Side-chain swaps in a minibinder for ribosomal protein uL14

The target is large ribosomal subunit protein uL14 from Petrotoga mobilis: MVQLESKIRVADNSGAKVLRVIKVLGGFHKSKGTVGDTVVCSVREAIPHTDLKKGQVVQAVIVRTKKEIRRKDGTYIRFDDNAAVLIDKNKLPLGTRVFGPVAREVREKGYAKIASLAKEVW

The starting design is a 74-residue minibinder: SSEEEQIRKKIERIRELMEEIEENMEFRRKKLAKLEAAGPSEENEEKIENLRFMLEILEEVFADWEEELAELEQ

Computed backbone of the complex, before any changes:
């Protein structure tokens, strides 16, 4: 689960490295997000000399969580980190590469390009 | 009481978040105004569209926090 003020690792080559969650989108009182959910974040760390800077607000999709994800068949899966990929208005990644595995819920929520760029989908 | 203090702290954090969001909106509004004044071009139109899209999201997020704050202050 990812919630307000969570720090999330960026799993792409957009230039951002660490995000801090400002809001989990998808409902008025929504306070926690999981894989496939969209978040609004501030950039907390970025690679020097890139277009993205500390303090800039961005939109991202959660691709991994440390907290277990219960699948409809009753199985559970979890990842080693909390990670997200920066996105644009069309659900496309801002970067060109996605690092590490991506939860299949990301594809199911309409982020097909991000899932296709991932080497593994879990 | 302890519950009243926790609510007061939550209100303070929401106000801090809203201030951060407002600063980001103002930055984008100023940039948008400069691009609109510079006149149309294909490059400027794409930048304008991206700024407007992000401003719309930020305005909705700000309004959501305003409503949450209003509920807590009752």
């Amino acid at each position: 689960m990812v919630q307000l003020e969570s720090k999330i690792r960026v799993a792409d080559n957009s230039g951002a490295k660490v995000l801090r969650v400002i809001k989990v989108l998808g409902g008025f009182h929504k306070s926690k997000g999981t894989v496939g959910d969209t978040v609004v974040c501030s950039v907390r760390e970025a690679i020097p000399h890139t277009d993205l800077k500390k303090g800039q607000v961005v939109q991202a999709v959660i691709v991994r969580t440390k907290k277990e994800i219960r699948r409809k068949d009753g199985t559970y899966i979890r990842f080693d980190d909390n990670a997200a990929v920066l996105i644009d208005k069309n659900k496309l990644p801002l970067g060109t590469r996605v690092f590490g595995p991506v939860a299949r819920e990301v594809r199911e929520k309409g982020y097909a390009k991000i899932a296709s760029l991932a080497k593994e989908v879990w | 009481s302890s519950e009243e203090e926790q609510i007061r702290k939550k209100i303070e954090r929401i106000r801090e978040l809203m201030e951060e969001i407002e600063e980001n909106m103002e930055f984008r509004r100023k940039k948008l105004a400069k691009l609109e004044a510079a006149g149309p071009s294909e490059e400027n139109e794409e930048k304008i569209e991206n700024l407007r899209f992000m401003l719309e999201i930020l305005e909705e997020v700000f309004a959501d926090w305003e409503e949450e704050l209003a509920e807590l202050e009752q």

Two binder helices lie across target strands bearing nonpolar I22, V40 and V57, flanked by target loops carrying F28, H29, D88 and K89. All structures and outcomes here are computed, so each verdict on binding is a prediction, not a measurement. Each candidate modifies the working design, the best so far, and is judged against it.

The first candidate is R13L+L58F. Binder R13 forms a salt bridge with target E5, while L58 grazes target V40 and V57. Predicted binding is essentially unchanged, and neither swap is kept. L13 rests against target L4 and E5, and F58 against target V57, but binder L17 and W65 lose target L4. Gains and losses may cancel.

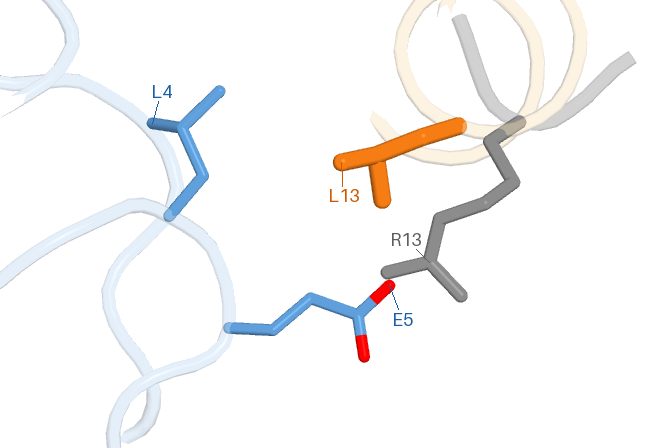
R13L beside target L4 and E5, with the old side chain gray, the new one orange and target residues blue. Each close-up shows one of several predicted models, with close polar atoms joined by dashes; the text goes by what most predictions agree on, which may be fewer bonds.

In N24I+R28V+D64Y, the original N24 and R28 hydrogen-bond to the backbone of target V57, and D64 contacts target F28. The modelled interface deteriorates sharply, leaving no reliable placement for the binder. Isoleucine and valine side chains cannot donate those hydrogen bonds, a plausible cause, though D64Y may contribute.

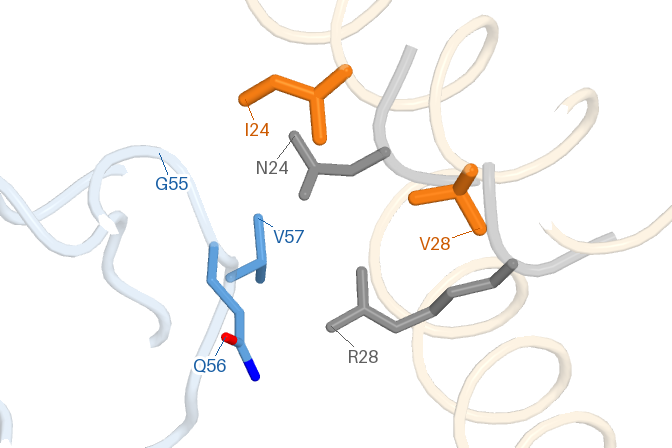
N24I+R28V beside target G55, Q56 and V57.

L17H+L58W+E68Y alters L17, which touches target L4, the loosely engaged L58, and E68, which hydrogen-bonds to target H29. Predicted binding is reduced, and the binder's position becomes uncertain. Polar histidine may suit a nonpolar contact poorly, or the larger rings may not fit.

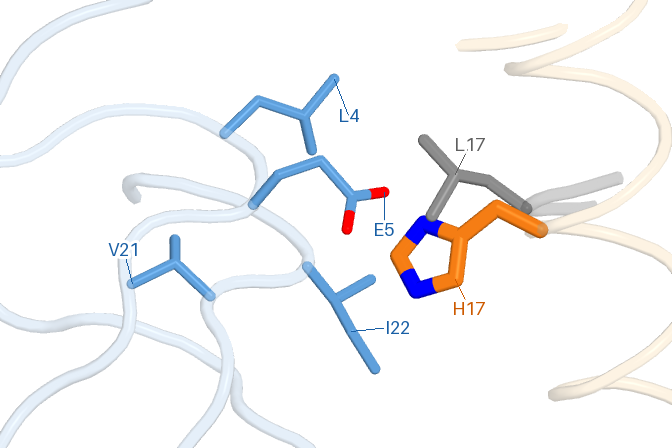
L17H, overlaid on the working design's pose, with target L4, E5, V21 and I22.

E20V+L58K replaces two light contacts, E20 with target S42 and L58 with target V40 and V57. The result is a predicted loss, without dependable contacts to inspect. Placing a charge beside two valines is probably costly.

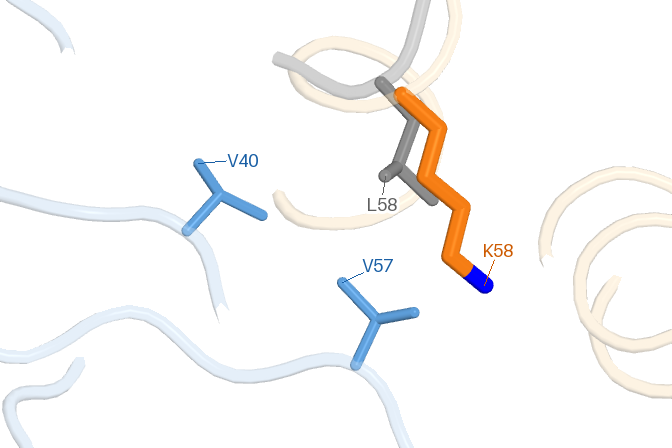
L58K beside target V40 and V57.

Next comes V61I+E67W+E68L, whose original residues meet target K23, F28 and H29, respectively. This candidate is less likely to bind, by the model. I61 additionally reaches target V40 and W67 target H29, but L68 makes no lasting contact and binder W65 loses target K23. The added packing may not repay the lost contact and hydrogen bond.

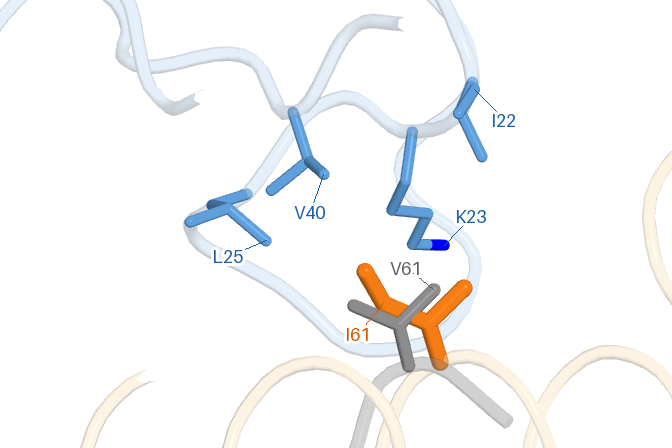
V61I among target I22, K23, L25 and V40.

N50D+E68D puts a charge where N50 brushes target K89 and shortens the hydrogen-bonding partner of target H29. Predicted binding is greatly reduced, and no convincing arrangement emerges. Aspartate's short reach and weak preference for helices could both matter.

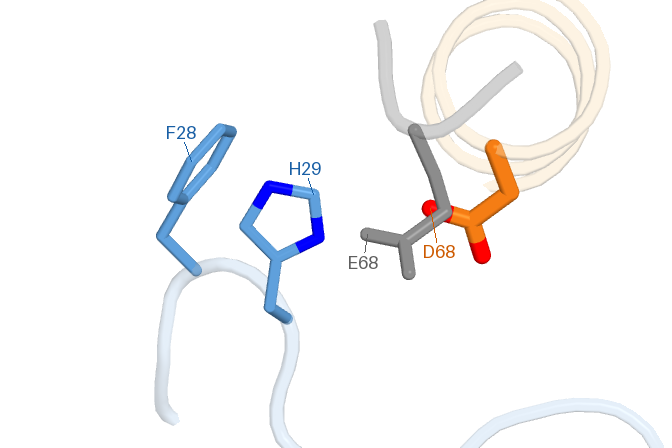
E68D beside target F28 and H29.

I21F+E49L+D64E changes I21, which lies against target I22, E49, which pairs with target K89, and D64 beside target F28. The swaps are predicted to destabilize the complex. Its geometry is unresolved, so crowding by phenylalanine and loss of the salt bridge are only possibilities.

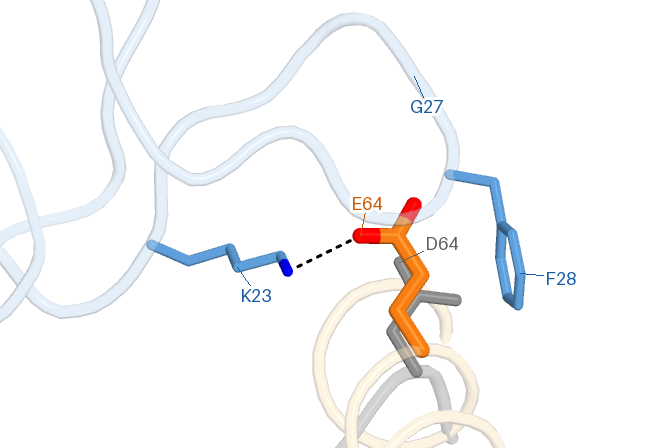
D64E with target K23, G27 and F28.

In F53L+L58Y+E71D, F53 starts against target K89, L58 near target V40 and V57, and E71 just within reach of target F28 and H29. A large predicted loss follows, with no trustworthy docking. Removing one ring may cost packing, while adding another may crowd the valines.

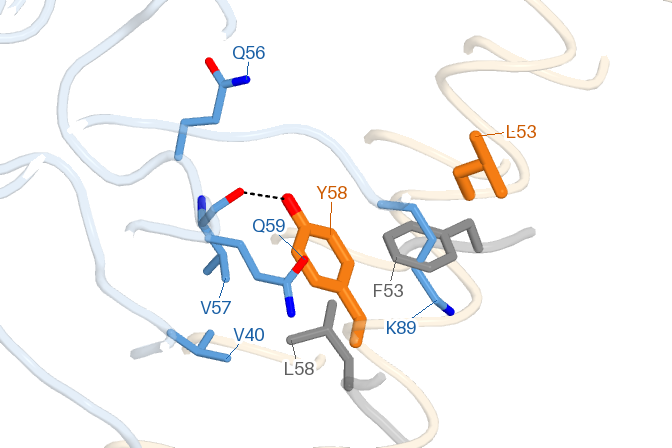
F53L+L58Y with target V40, Q56, V57, Q59 and K89.

V61M+D64Y enlarges the residues touching target K23 and F28. By the model, binding becomes much less likely, and the binder has no well-defined position. Both candidates containing D64Y fare very poorly, which casts suspicion on the tyrosine without isolating it.

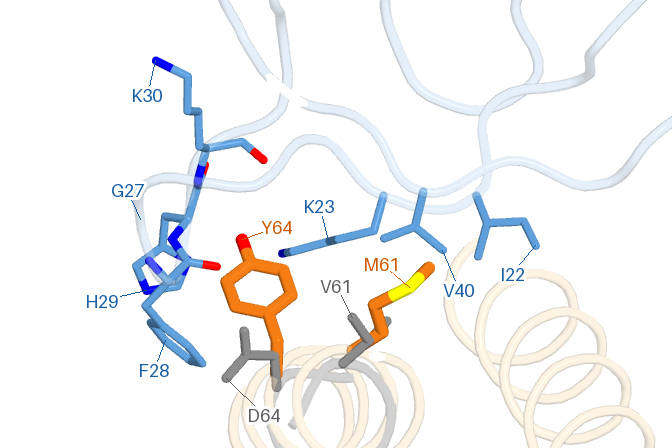
V61M+D64Y, overlaid on the working design's pose, with target I22, K23, F28, H29 and V40.

N50E+I57L+L58M acts on three marginal contacts: N50 with target K89, I57 with target V40 and Q59, and L58 with target V40 and V57. The modelled interface improves, and all three swaps enter the working design. L57 now nestles against target L25, V40 and Q59, and M58 against target V57, while E50 only skims target D88 and K89. Binder F53 gains target Q59, and E71 takes over from E68 in hydrogen-bonding to target H29. A closer nonpolar fit is a likely reason, although no single swap can be credited.

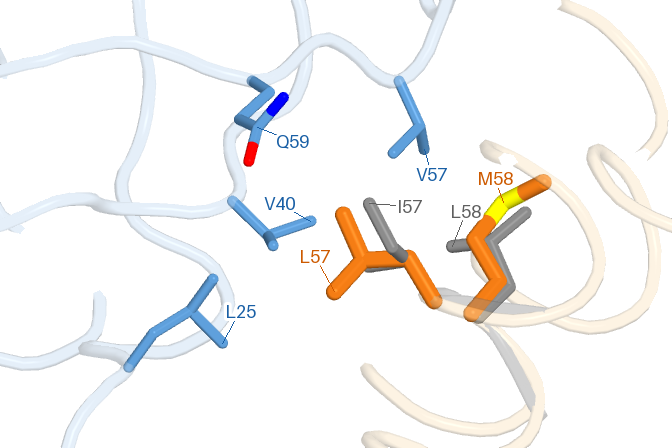
I57L+L58M with target L25, V40, V57 and Q59.

E36Q+E42P+F53H changes two residues lacking persistent target contacts, along with F53, which leans on target Q59 and K89. Predicted binding stays about the same, so the working design stands. H53 hydrogen-bonds to target Q59 and still meets target K89, suggesting that a polar ring can serve here.

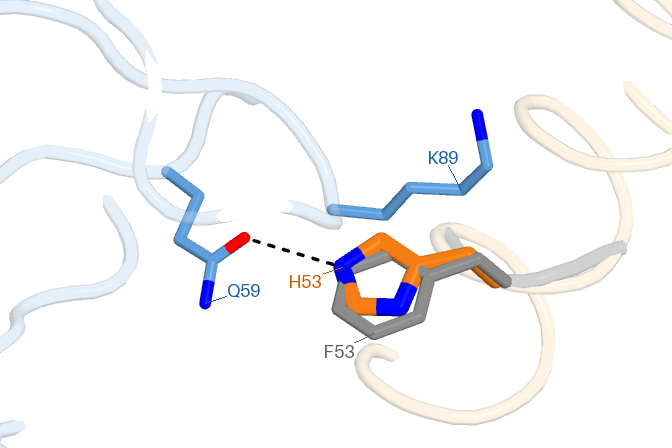
F53H beside target Q59 and K89.

E50S+L57F shortens E50, near target D88 and K89, and enlarges L57, seated against target L25, V40 and Q59. The pair is predicted to destabilize the complex severely. No clear binding mode remains, perhaps because phenylalanine overfills the space leucine occupies.

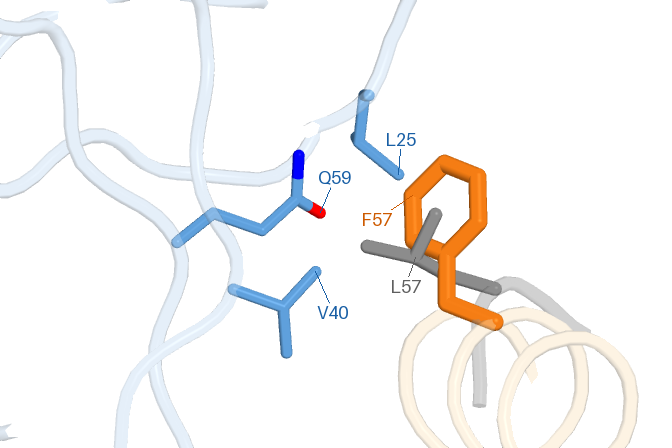
L57F among target L25, V40 and Q59.

R13E+E20I alters two salt bridges in the working design: R13 pairs with target E5, and E20 pairs with target R20 while hydrogen-bonding to target S42. Predicted binding is improved, and both swaps are carried forward. E13 sits near the like charge of target E5, and I20 only brushes target R20, I22, S42 and V57, which hardly explains the gain. The benefit may be indirect, since binder E16 now pairs with target R20 and E50 settles against target D88.

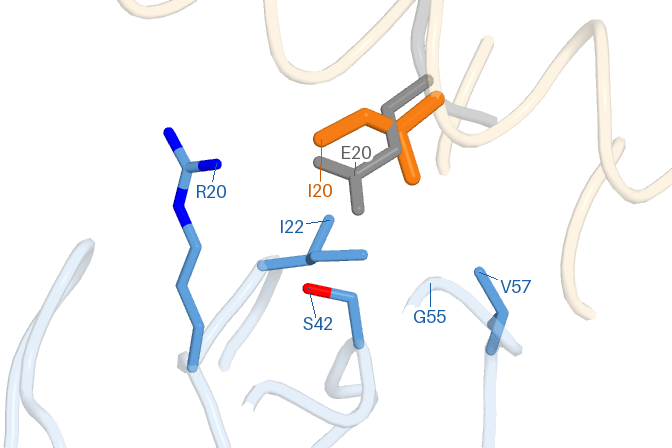
E20I with target R20, I22, S42, G55 and V57.

E13W+F53Q replaces the glutamate next to target E5 and the ring lying on target Q59 and K89. Predicted binding falls steeply, and the binder cannot be placed reliably. Since histidine is tolerated at binder position 53, losing the ring may matter more than adding polarity, though bulky W13 could also be responsible.

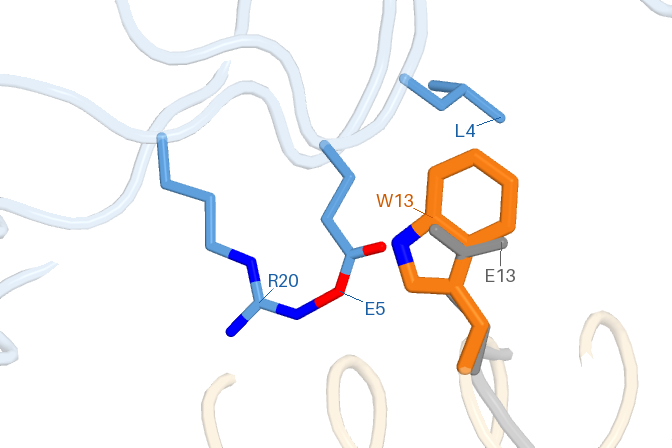
E13W beside target L4, E5 and R20.

In F27R+W65F, the original F27 has no stable target contact, while W65 touches target L4 and K23. There is a predicted gain, and the working design takes both swaps. F65 lies against target I22 and K23, and R27 just reaches target G55. The smaller ring may fit better, and arginine may suit a position outside the packed interface.

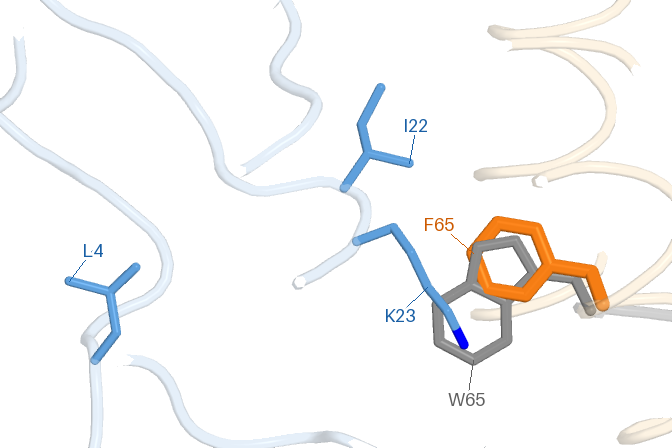
W65F with target L4, I22 and K23.

E46Y+L57Q+V61Q changes E46, now salt-bridged to target K89, L57 on target L25, V40 and Q59, and V61 on target K23. The modelled interface deteriorates greatly, with no credible pose. Removing a charge pair while making two nonpolar contacts polar probably accounts for this.

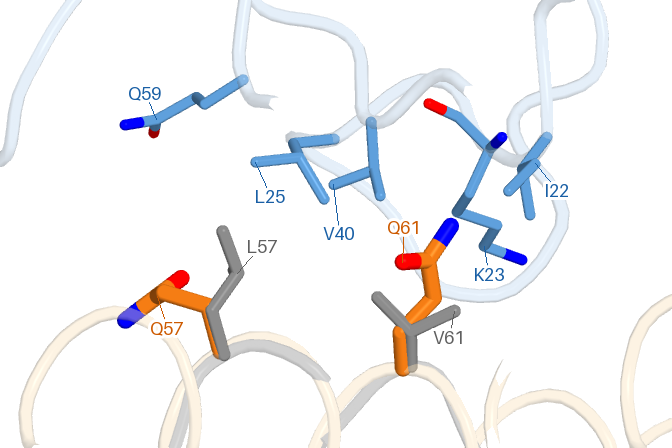
L57Q+V61Q, overlaid on the working design's pose, with target I22, K23, L25, V40 and Q59.

The best design overall carries R13E+E20I+F27R+N50E+I57L+L58M+W65F. Its interface is confidently modelled, and predicted binding is greatly improved over the start. Its sequence is: SSEEEQIRKKIEEIRELMEIIEENMERRRKKLAKLEAAGPSEENEEKIEELRFMLELMEEVFADFEEELAELEQ

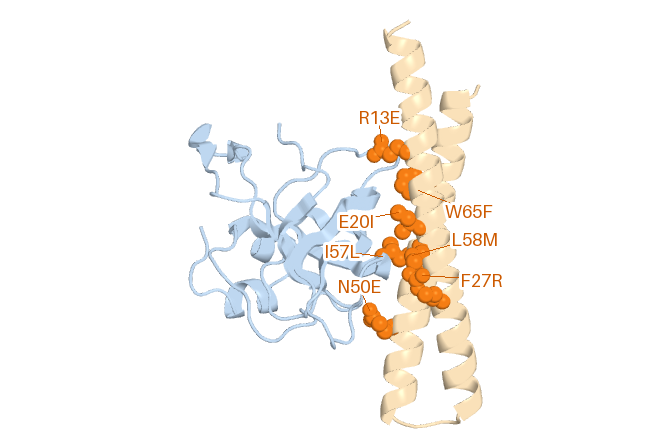
The final complex, with the target pale blue, the binder pale orange and side chains that differ from the start as orange spheres.

Against this target, the predictions favor moderately sized nonpolar side chains over the strands. Binder L17, I21 and F65 cover target I22, M54 and M58 meet target V57, L57 fits against target L25, V40 and Q59, and V61 rests on target K23. Alongside them, they favor keeping the hydrogen-bond donors N24 and R28, which reach the backbone of target V57.

At the edges, the favored design is largely acidic. Binder E16 pairs with target R20, E46, E49 and E50 surround target K89, and D64, E67, E68 and E71 line target F28 and H29. A ring at binder position 53 appears to suit target Q59 and K89. The predictions disfavor candidates that remove the backbone hydrogen bonds or that ring, or that put phenylalanine or glutamine at binder position 57, lysine, tyrosine or tryptophan at 58, or tyrosine at 64. Every candidate replacing binder V61 or E68 also brings a predicted loss. Because the swaps come in groups, each of these preferences remains an inference.